Mutating an antibody Fv against a DUF5615 family PIN-like protein

Target, a DUF5615 family PIN-like protein from Alphaproteobacteria: MRFAIEACVPAQLAVALRAFGADVTLASGRPGMPDDEVLSGSVSRDRVLITSDKDFGELVFRDGKAAVGVVLIRFDIVFDVLADETAKRILALEGEGRGVFAVLERTSVRIRHMPG

Starting Fv and first template, with heavy and light chains each numbered sequentially: VH: EVQLQESGPSLVKPSQTLSLTCSVTGDSVTNEAWSWIRKFPGNKLEYMGYIYNDGVTNYHPSLKSRISITRDTSKNQYYLQLNSVTTEDTATYYCASSDDYVWGAGTTVTVSS VL: DIVLTQSPATLSVTPGDSVSLSCRASQSIYSDLHWYQQKSHESPRLLIKYASTLMSGIPSRFSGSGSGTDFTLSINSVETEDFGMYFCQQARKRPYTFGGGTKLEIK

This is the structural model for those sequences.
Amino acid sequence: MRFAIEACVPAQLAVALRAFGADVTLASGRPGMPDDEVLSGSVSRDRVLITSDKDFGELVFRDGKAAVGVVLIRFDIVFDVLADETAKRILALEGEGRGVFAVLERTSVRIRHMPG
Amino acid sequence: EVQLQESGPSLVKPSQTLSLTCSVTGDSVTNEAWSWIRKFPGNKLEYMGYIYNDGVTNYHPSLKSRISITRDTSKNQYYLQLNSVTTEDTATYYCASSDDYVWGAGTTVTVSS
Amino acid sequence: DIVLTQSPATLSVTPGDSVSLSCRASQSIYSDLHWYQQKSHESPRLLIKYASTLMSGIPSRFSGSGSGTDFTLSINSVETEDFGMYFCQQARKRPYTFGGGTKLEIK
Repeated sequence: MRFAIEACVPAQLAVALRAFGADVTLASGRPGMPDDEVLSGSVSRDRVLITSDKDFGELVFRDGKAAVGVVLIRFDIVFDVLADETAKRILALEGEGRGVFAVLERTSVRIRHMPG
Repeated sequence: EVQLQESGPSLVKPSQTLSLTCSVTGDSVTNEAWSWIRKFPGNKLEYMGYIYNDGVTNYHPSLKSRISITRDTSKNQYYLQLNSVTTEDTATYYCASSDDYVWGAGTTVTVSS
Repeated sequence: DIVLTQSPATLSVTPGDSVSLSCRASQSIYSDLHWYQQKSHESPRLLIKYASTLMSGIPSRFSGSGSGTDFTLSINSVETEDFGMYFCQQARKRPYTFGGGTKLEIK
């Protein structure tokens, strides 16, 4: 269970994932890192990217950029209990998001498989 | 091409603190998780702990009372400190990249009087 | 902690034989299993990640299979450079754990 998490996602989610035994690193070492560099870094480090930035959908499906997997969070994580619930939902994904682009809404999930 | 090299003493007396250094080249210690792993006589391997790129650590539960993993980003190094060692801590110690699956060459540490 | 049990402990073969090494997990780890090779006086080398993904530069005679709790490393037509120790490692949940190893030795 290996993830890279972007700064746009609240830190409480990283804490929750680590508490459940996941291996979570920060996706960017600096503010303002370009999205394609963030994505390529997650690939080189063999990690599923967790982000709230929808532009990663364009990188993967329009531009054909490689990804180990992407989890896109499309709701605000404002409470620790919601962070714990979101972490459980991520860890319940088949392969923990490997090979898929998962869009998490507050109560639903949409999954697309990575293009070839 | 990430490369890792362990350094430190090869002999430590019981009750002392074992201190090892891992020197990293080809990547920054702030870019991924870095680990310490040891191999006991008899070929048993143990993940001792990790330091994440945000500086947060995770330790094997059996070691958490006496292990410390730290880093120095200016030297591109990270460190193992194991307190109150016994002869059961005799092992070959490896540093390793968790993201590139690359291990250092290992350093053998004997705990003996 | 997730326990990995490797069998056999020692496997004695002649070069050219095909072999299978077993790793069993104490609970489902899905496909989160890696296989390492360690030869004498060398550091471990990753052969296969996530049960079946062969690492770049590893000969195609190595393959991995399995999911859940039962995993197999296969070597088709063992060569003399293949003798050494083989370890499985689970990457499902920290603390990551290793199997006890299988020694592949010349008969």

All structures and changes in binding described here are computed predictions, not measurements.

1. Q: Heavy N53 lies against target T25 and L26 and hydrogen-bonds to the L26 backbone, while light Y50 rests on target R98 and hydrogen-bonds to it. What do heavy N53H and light Y50F do together?

A: Computed binding goes down sharply, and the mutant cannot be placed reliably on the target. Histidine changes the reach of one hydrogen-bonding group and phenylalanine removes another, so either could be responsible.

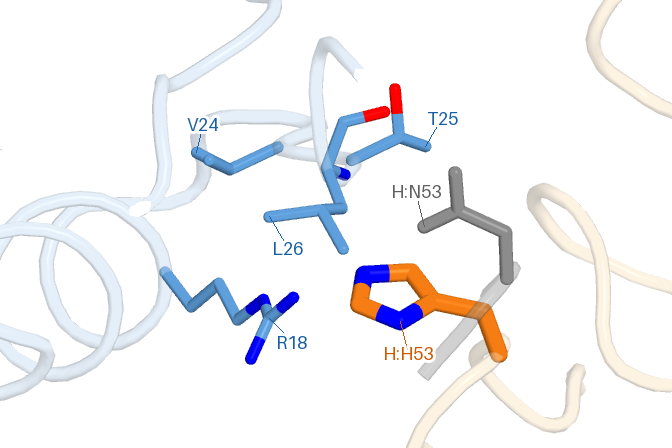
Heavy N53H near target R18, V24, T25 and L26, with the old side chain gray, the new one orange and target residues blue. Here and below, any dashes link polar atoms that lie close in one sampled model; the discussion ignores those that don't recur across predictions.

2. Q: Heavy D54 forms a salt bridge with target R18, and heavy D99 with target R2 and R47. What happens with heavy D54E and D99E?

A: The calculation strongly disfavors the pair and yields no dependable complex. Both charges are kept, which suggests that at least one site cannot accommodate an extra methylene.

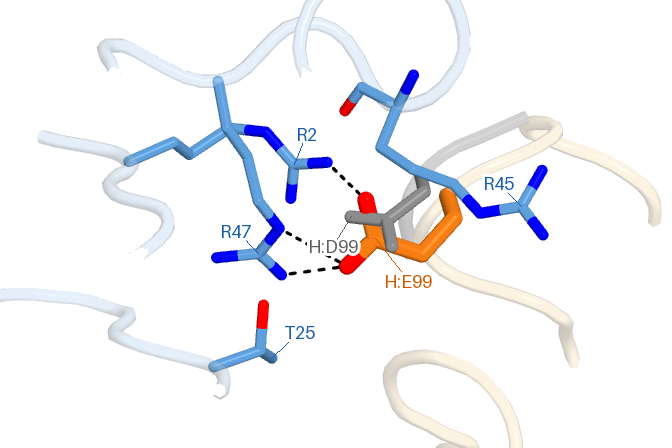
Heavy D99E with target R2, T25, R45 and R47.

3. Q: The ring of heavy Y52 sits against target R18, D23 and V24. How does heavy Y52V fare?

A: By the model, it is far less likely to bind, and its position on the target is uncertain. A short, branched valine probably cannot cover the surface that the ring spans.

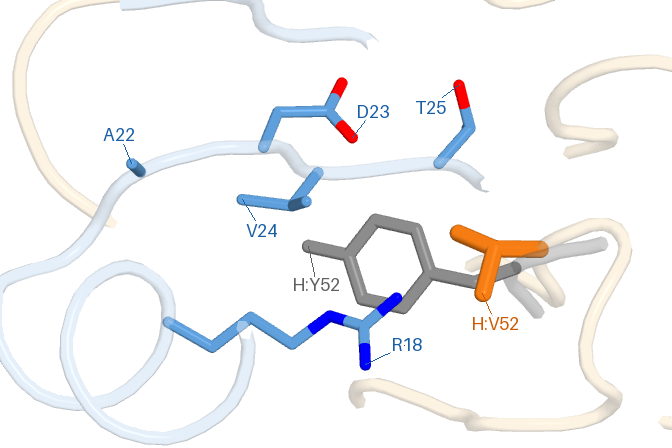
Heavy Y52V beside target R18 and A22 through T25.

4. Q: Light Y96 only grazes target M1, R2 and D23. What follows from light Y96P?

A: Computed binding falls, with no trustworthy structure to inspect. Such slight contacts do not explain the result, though the tyrosine may help support CDR-L3, whose backbone proline would also constrain.

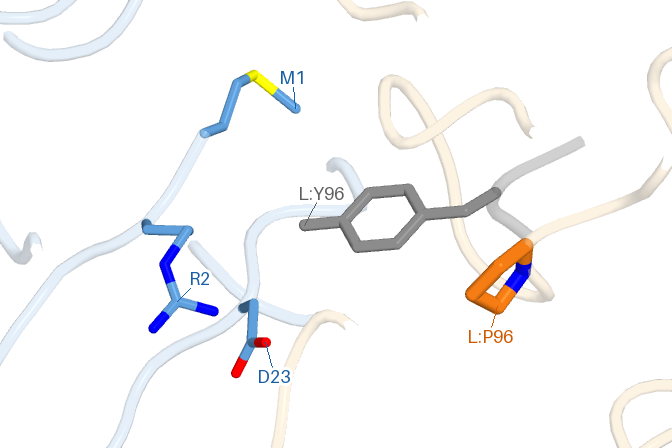
Light Y96P near target M1, R2 and D23.

5. Q: Heavy A33, in CDR-H1, is just within reach of target D23, T25 and R47. What is the effect of heavy A33S?

A: The calculation favors this mutant, which becomes the template. Serine hydrogen-bonds to target D23, although heavy N53 loses its close fit against target L26. A small hydroxyl appears to suit these polar surroundings.

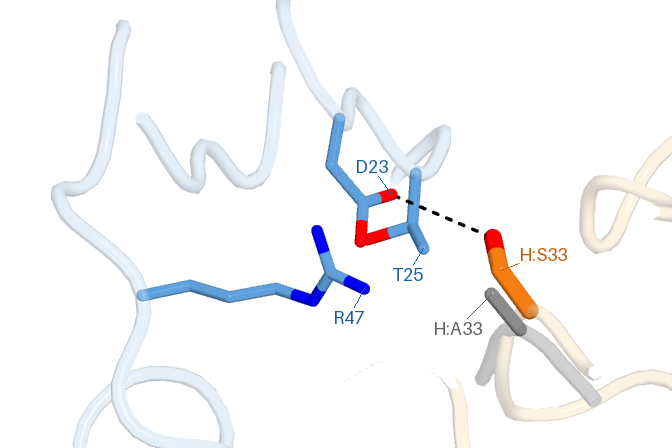
Heavy A33S among target D23, T25 and R47.

6. Q: Light R92 touches target M1, bonds to the target L91 backbone and pairs with target E96. Light R94 pairs with target D23 and makes a backbone hydrogen bond to target G21. What comes of light R92Y and R94Q?

A: The mutant is more likely to bind, by the model, and both mutations are carried forward. Light Y92 lies against target M1 and bonds to it backbone to backbone. Light Q94 keeps the G21 bond and touches D23, and heavy N53 regains target L26. Two salt bridges are gone, so fit may matter more than charge here, though neither mutation can be credited alone.

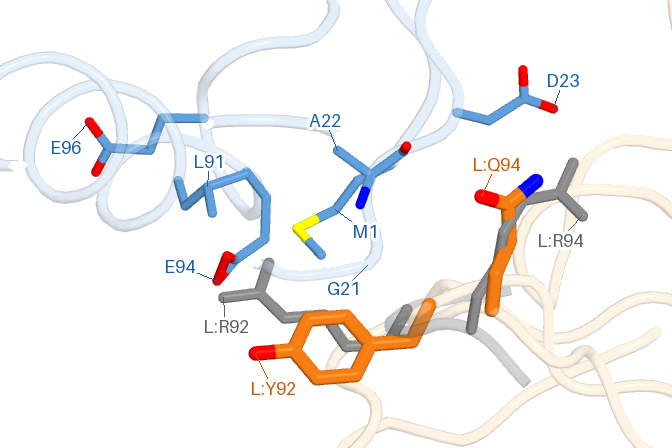
Light R92Y and R94Q with target M1, G21, A22, D23, L91, E94 and E96.

7. Q: Light Y30 has no persistent target contact, and light Y96 brushes target M1, R2 and D23. How do light Y30D and Y96R affect the prediction?

A: Computed binding goes down. Light R96 gains a salt bridge to target D23 but sits near target R2 and R47, while light D30 approaches target E96. These like charges, and lost hydrogen bonds from heavy S33 and S98, plausibly outweigh the new contacts.

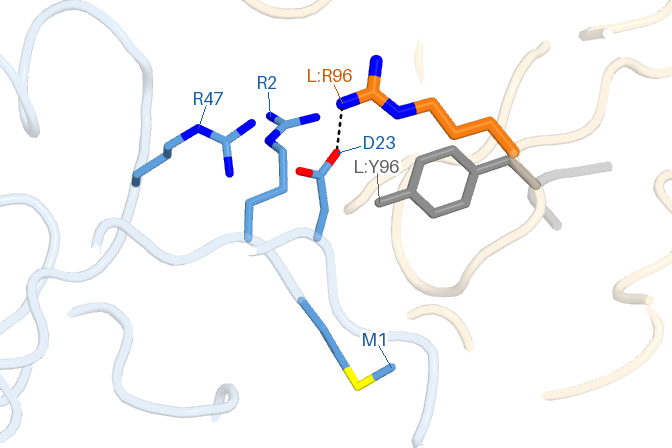
Light Y96R near target M1, R2, D23 and R47.

8. Q: Heavy D99 pairs with target R2 and R47 and touches target R45, while light Y50 leans on target R98. What about heavy D99V with light Y50G?

A: This mutant is much less likely to bind, by the model. Valine keeps the R45 contact but neither salt bridge, and glycine leaves R98 behind. Heavy E32 picks up target R47, apparently too little compensation for removing both an acid and a ring.

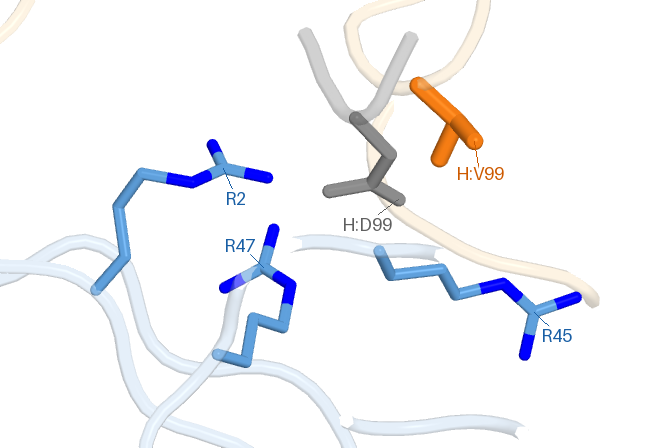
Heavy D99V facing target R2, R45 and R47.

9. Q: Light D32 skims target M1, which light Y92 holds through close contact and a backbone hydrogen bond. What do light D32E and Y92G do?

A: The pair is heavily disfavored by the calculation. Glutamate bonds to the M1 backbone but presses its negative charge against target E96, and glycine scarcely reaches M1. Repulsion, the missing ring or a looser loop could each contribute.

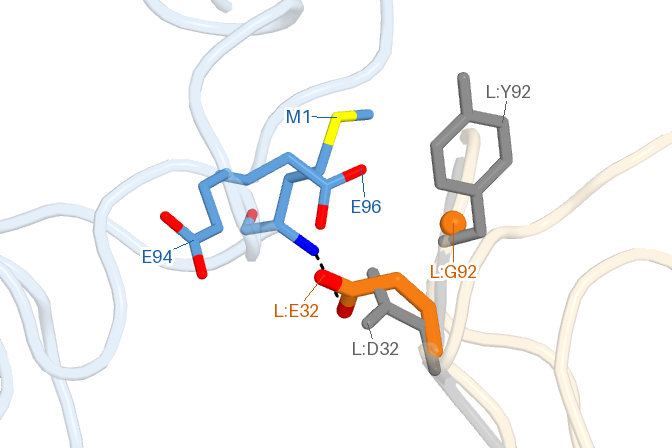
Light D32E and Y92G near target M1, E94 and E96.

10. Q: Heavy N53 touches target T25 and bonds to the L26 backbone, while light Y96 has only marginal contacts. What results from heavy N53I and light Y96H?

A: Computed binding drops steeply. Isoleucine still touches L26 and bonds to T25 through its own backbone, and histidine settles against target D23. The hydrogen bond to L26 is lost, however, a possible cost of replacing an amide with hydrocarbon.

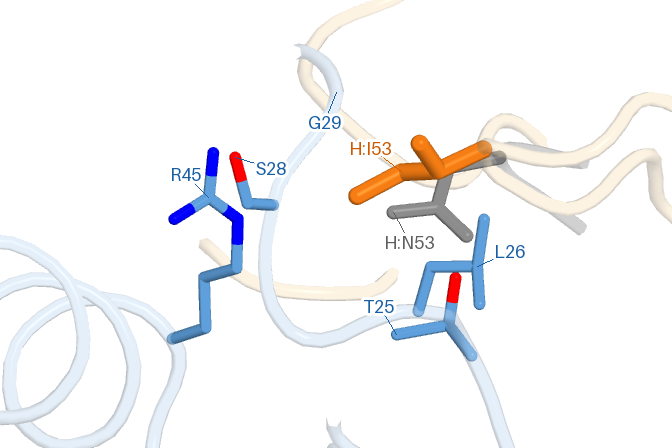
Heavy N53I with target T25, L26, S28, G29 and R45.

11. Q: Heavy Y52 covers target R18 and D23, whereas light Y30 has no lasting partner. How do heavy Y52I and light Y30I fare?

A: The model makes this mutant far less likely to bind. Heavy I52 meets target T25 instead of R18 and D23, and light I30 hardly reaches target E96. Alongside heavy Y52V, this suggests that branched aliphatic side chains are poor substitutes for that ring.

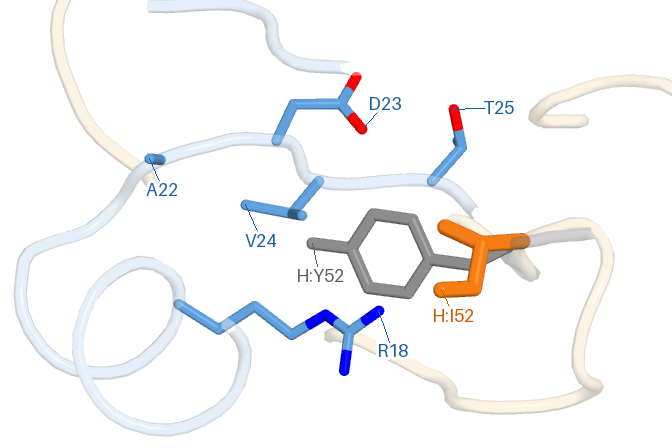
Heavy Y52I beside target R18 and A22 through T25.

12. Q: Heavy D54 pairs with target R18 and touches target L26. Light Q94 touches target D23 and bonds to the G21 backbone. What happens with heavy D54Q and light Q94I?

A: There is a large fall in computed binding. The L26 contact and G21 bond survive, but the salt bridge and D23 contact disappear, as does the backbone bond from light Y92 to target M1. Both new side chains seem less suited to their charged neighbors.

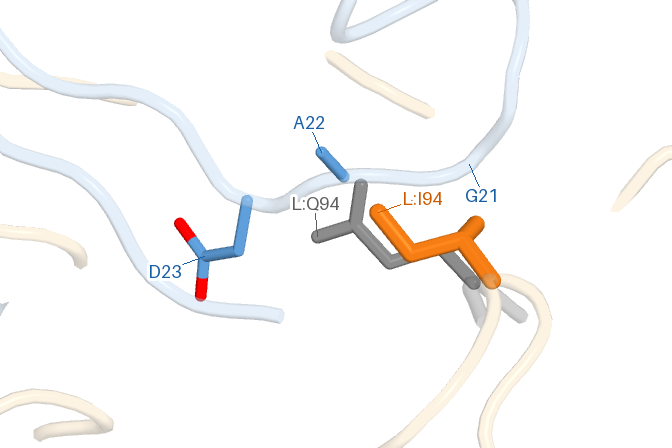
Light Q94I near target G21, A22 and D23.

13. Q: Heavy N53 hydrogen-bonds to the target L26 backbone, and heavy Y101 to target D46. What is predicted for heavy N53Q and Y101F?

A: The calculation strongly disfavors them and leaves the arrangement of the complex in doubt. Glutamine may overreach, and phenylalanine has no hydroxyl to offer D46. All three replacements of heavy N53 fare badly, though each comes with a second mutation.

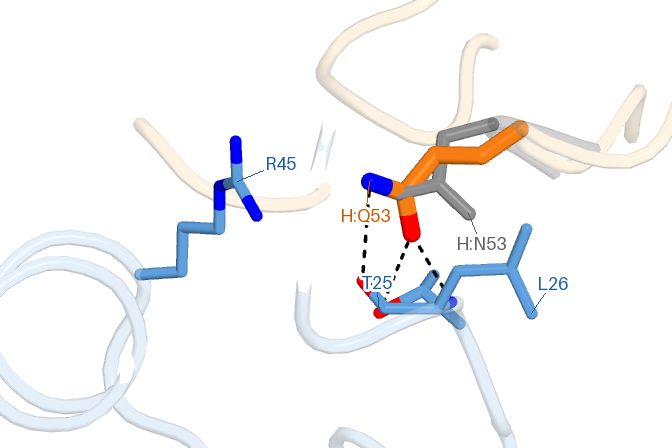
Heavy N53Q with target T25, L26 and R45.

14. Q: Heavy D54 forms its salt bridge with target R18, and light A91 bonds to target M1 through the backbone. What do heavy D54S and light A91I bring?

A: Computed binding goes far down, and no reliable placement emerges. Serine lacks the charge, and isoleucine may crowd the approach to M1. With heavy D54E and D54Q, this hints that aspartate's charge and length both matter, although none is tested alone.

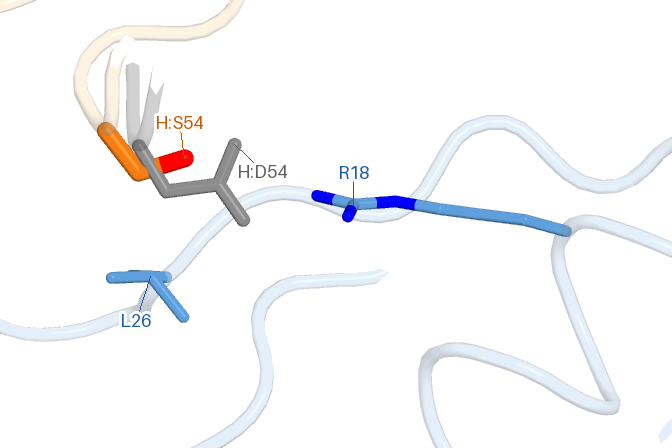
Heavy D54S near target R18 and L26, with the mutant laid onto the template's pose.

15. Q: Heavy Y50 makes no sustained target contact, and heavy V56 just brushes target R18. What do heavy Y50S and V56A change?

A: Computed binding is about unchanged, and the template stays. Serine likewise finds no partner, and alanine still brushes R18. Two contacts elsewhere lapse, but these CDR-H2 side chains seem to contribute little.

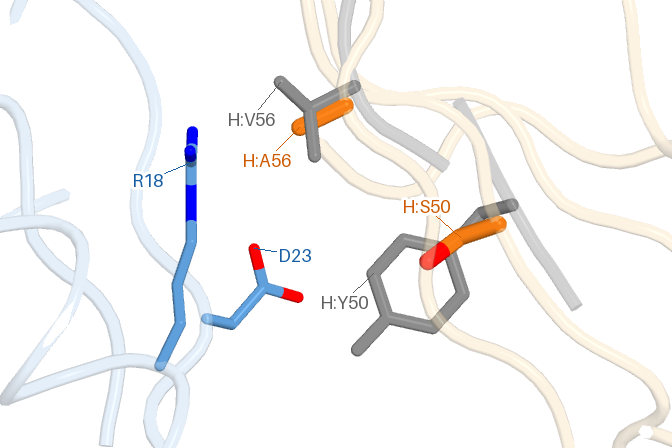
Heavy V56A and Y50S near target R18 and D23.

16. Q: In CDR-L3, light A91 makes a backbone hydrogen bond to target M1, and light K93 lies against the same residue. How do light A91G and K93R fare?

A: Computed binding goes up, making this mutant the template. Glycine keeps the M1 bond, while arginine bonds to the target F20 backbone and rests on G21. Light D32 also comes up against target E96. Arginine's hydrogen-bonding reach or glycine's flexibility may help, but their effects cannot be separated.

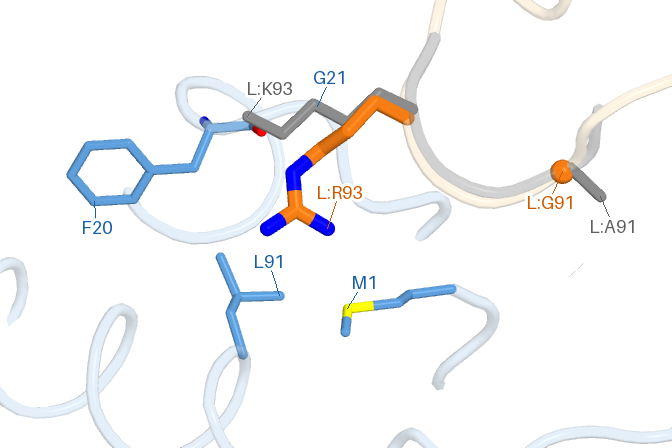
Light K93R and A91G with target M1, F20, G21 and L91.

The best design carries heavy A33S and light A91G, R92Y, K93R and R94Q. By the model, it is far more likely to bind than the starting Fv, and its interface is predicted with confidence.

Final sequence: VH: EVQLQESGPSLVKPSQTLSLTCSVTGDSVTNESWSWIRKFPGNKLEYMGYIYNDGVTNYHPSLKSRISITRDTSKNQYYLQLNSVTTEDTATYYCASSDDYVWGAGTTVTVSS VL: DIVLTQSPATLSVTPGDSVSLSCRASQSIYSDLHWYQQKSHESPRLLIKYASTLMSGIPSRFSGSGSGTDFTLSINSVETEDFGMYFCQQGYRQPYTFGGGTKLEIK

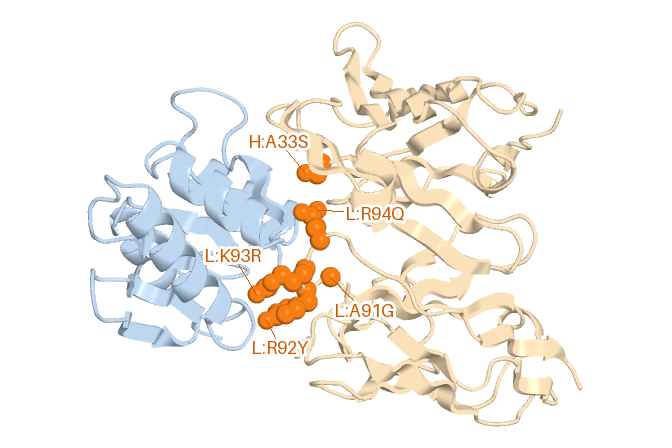
The whole final complex, with the target pale blue, the binder pale orange and side chains that differ from the start as orange spheres.

The predictions favor short acids opposite the target's arginines: heavy D54 for R18, and heavy D99 for R2 and R47. Heavy D27 and E32 pair with target R45. They favor tyrosine at heavy 52 over target R18 and D23, at heavy 101 beside target D46, and at light 50 against target R98. Heavy N53 supplies a compact amide for the target L26 backbone. Serine is preferred to alanine at heavy 33, although its bond to target D23 is not evident in the final interface.

Around target M1 and F20 to D23, the favored CDR-L3 has glycine at light 91, tyrosine at 92, arginine at 93, glutamine at 94 and tyrosine at 96, and binds largely through backbone hydrogen bonds in the model. Heavy 50 and 56 tolerate smaller side chains.

The clearest thing to avoid is trading the heavy Y52 ring for a branched side chain. With less certainty, since the mutations come in pairs, the predictions also argue against lengthening or neutralizing heavy D54 and D99, replacing heavy N53, stripping the contacting tyrosines of ring or hydroxyl, and adding like charge near target R2, R47 or E96.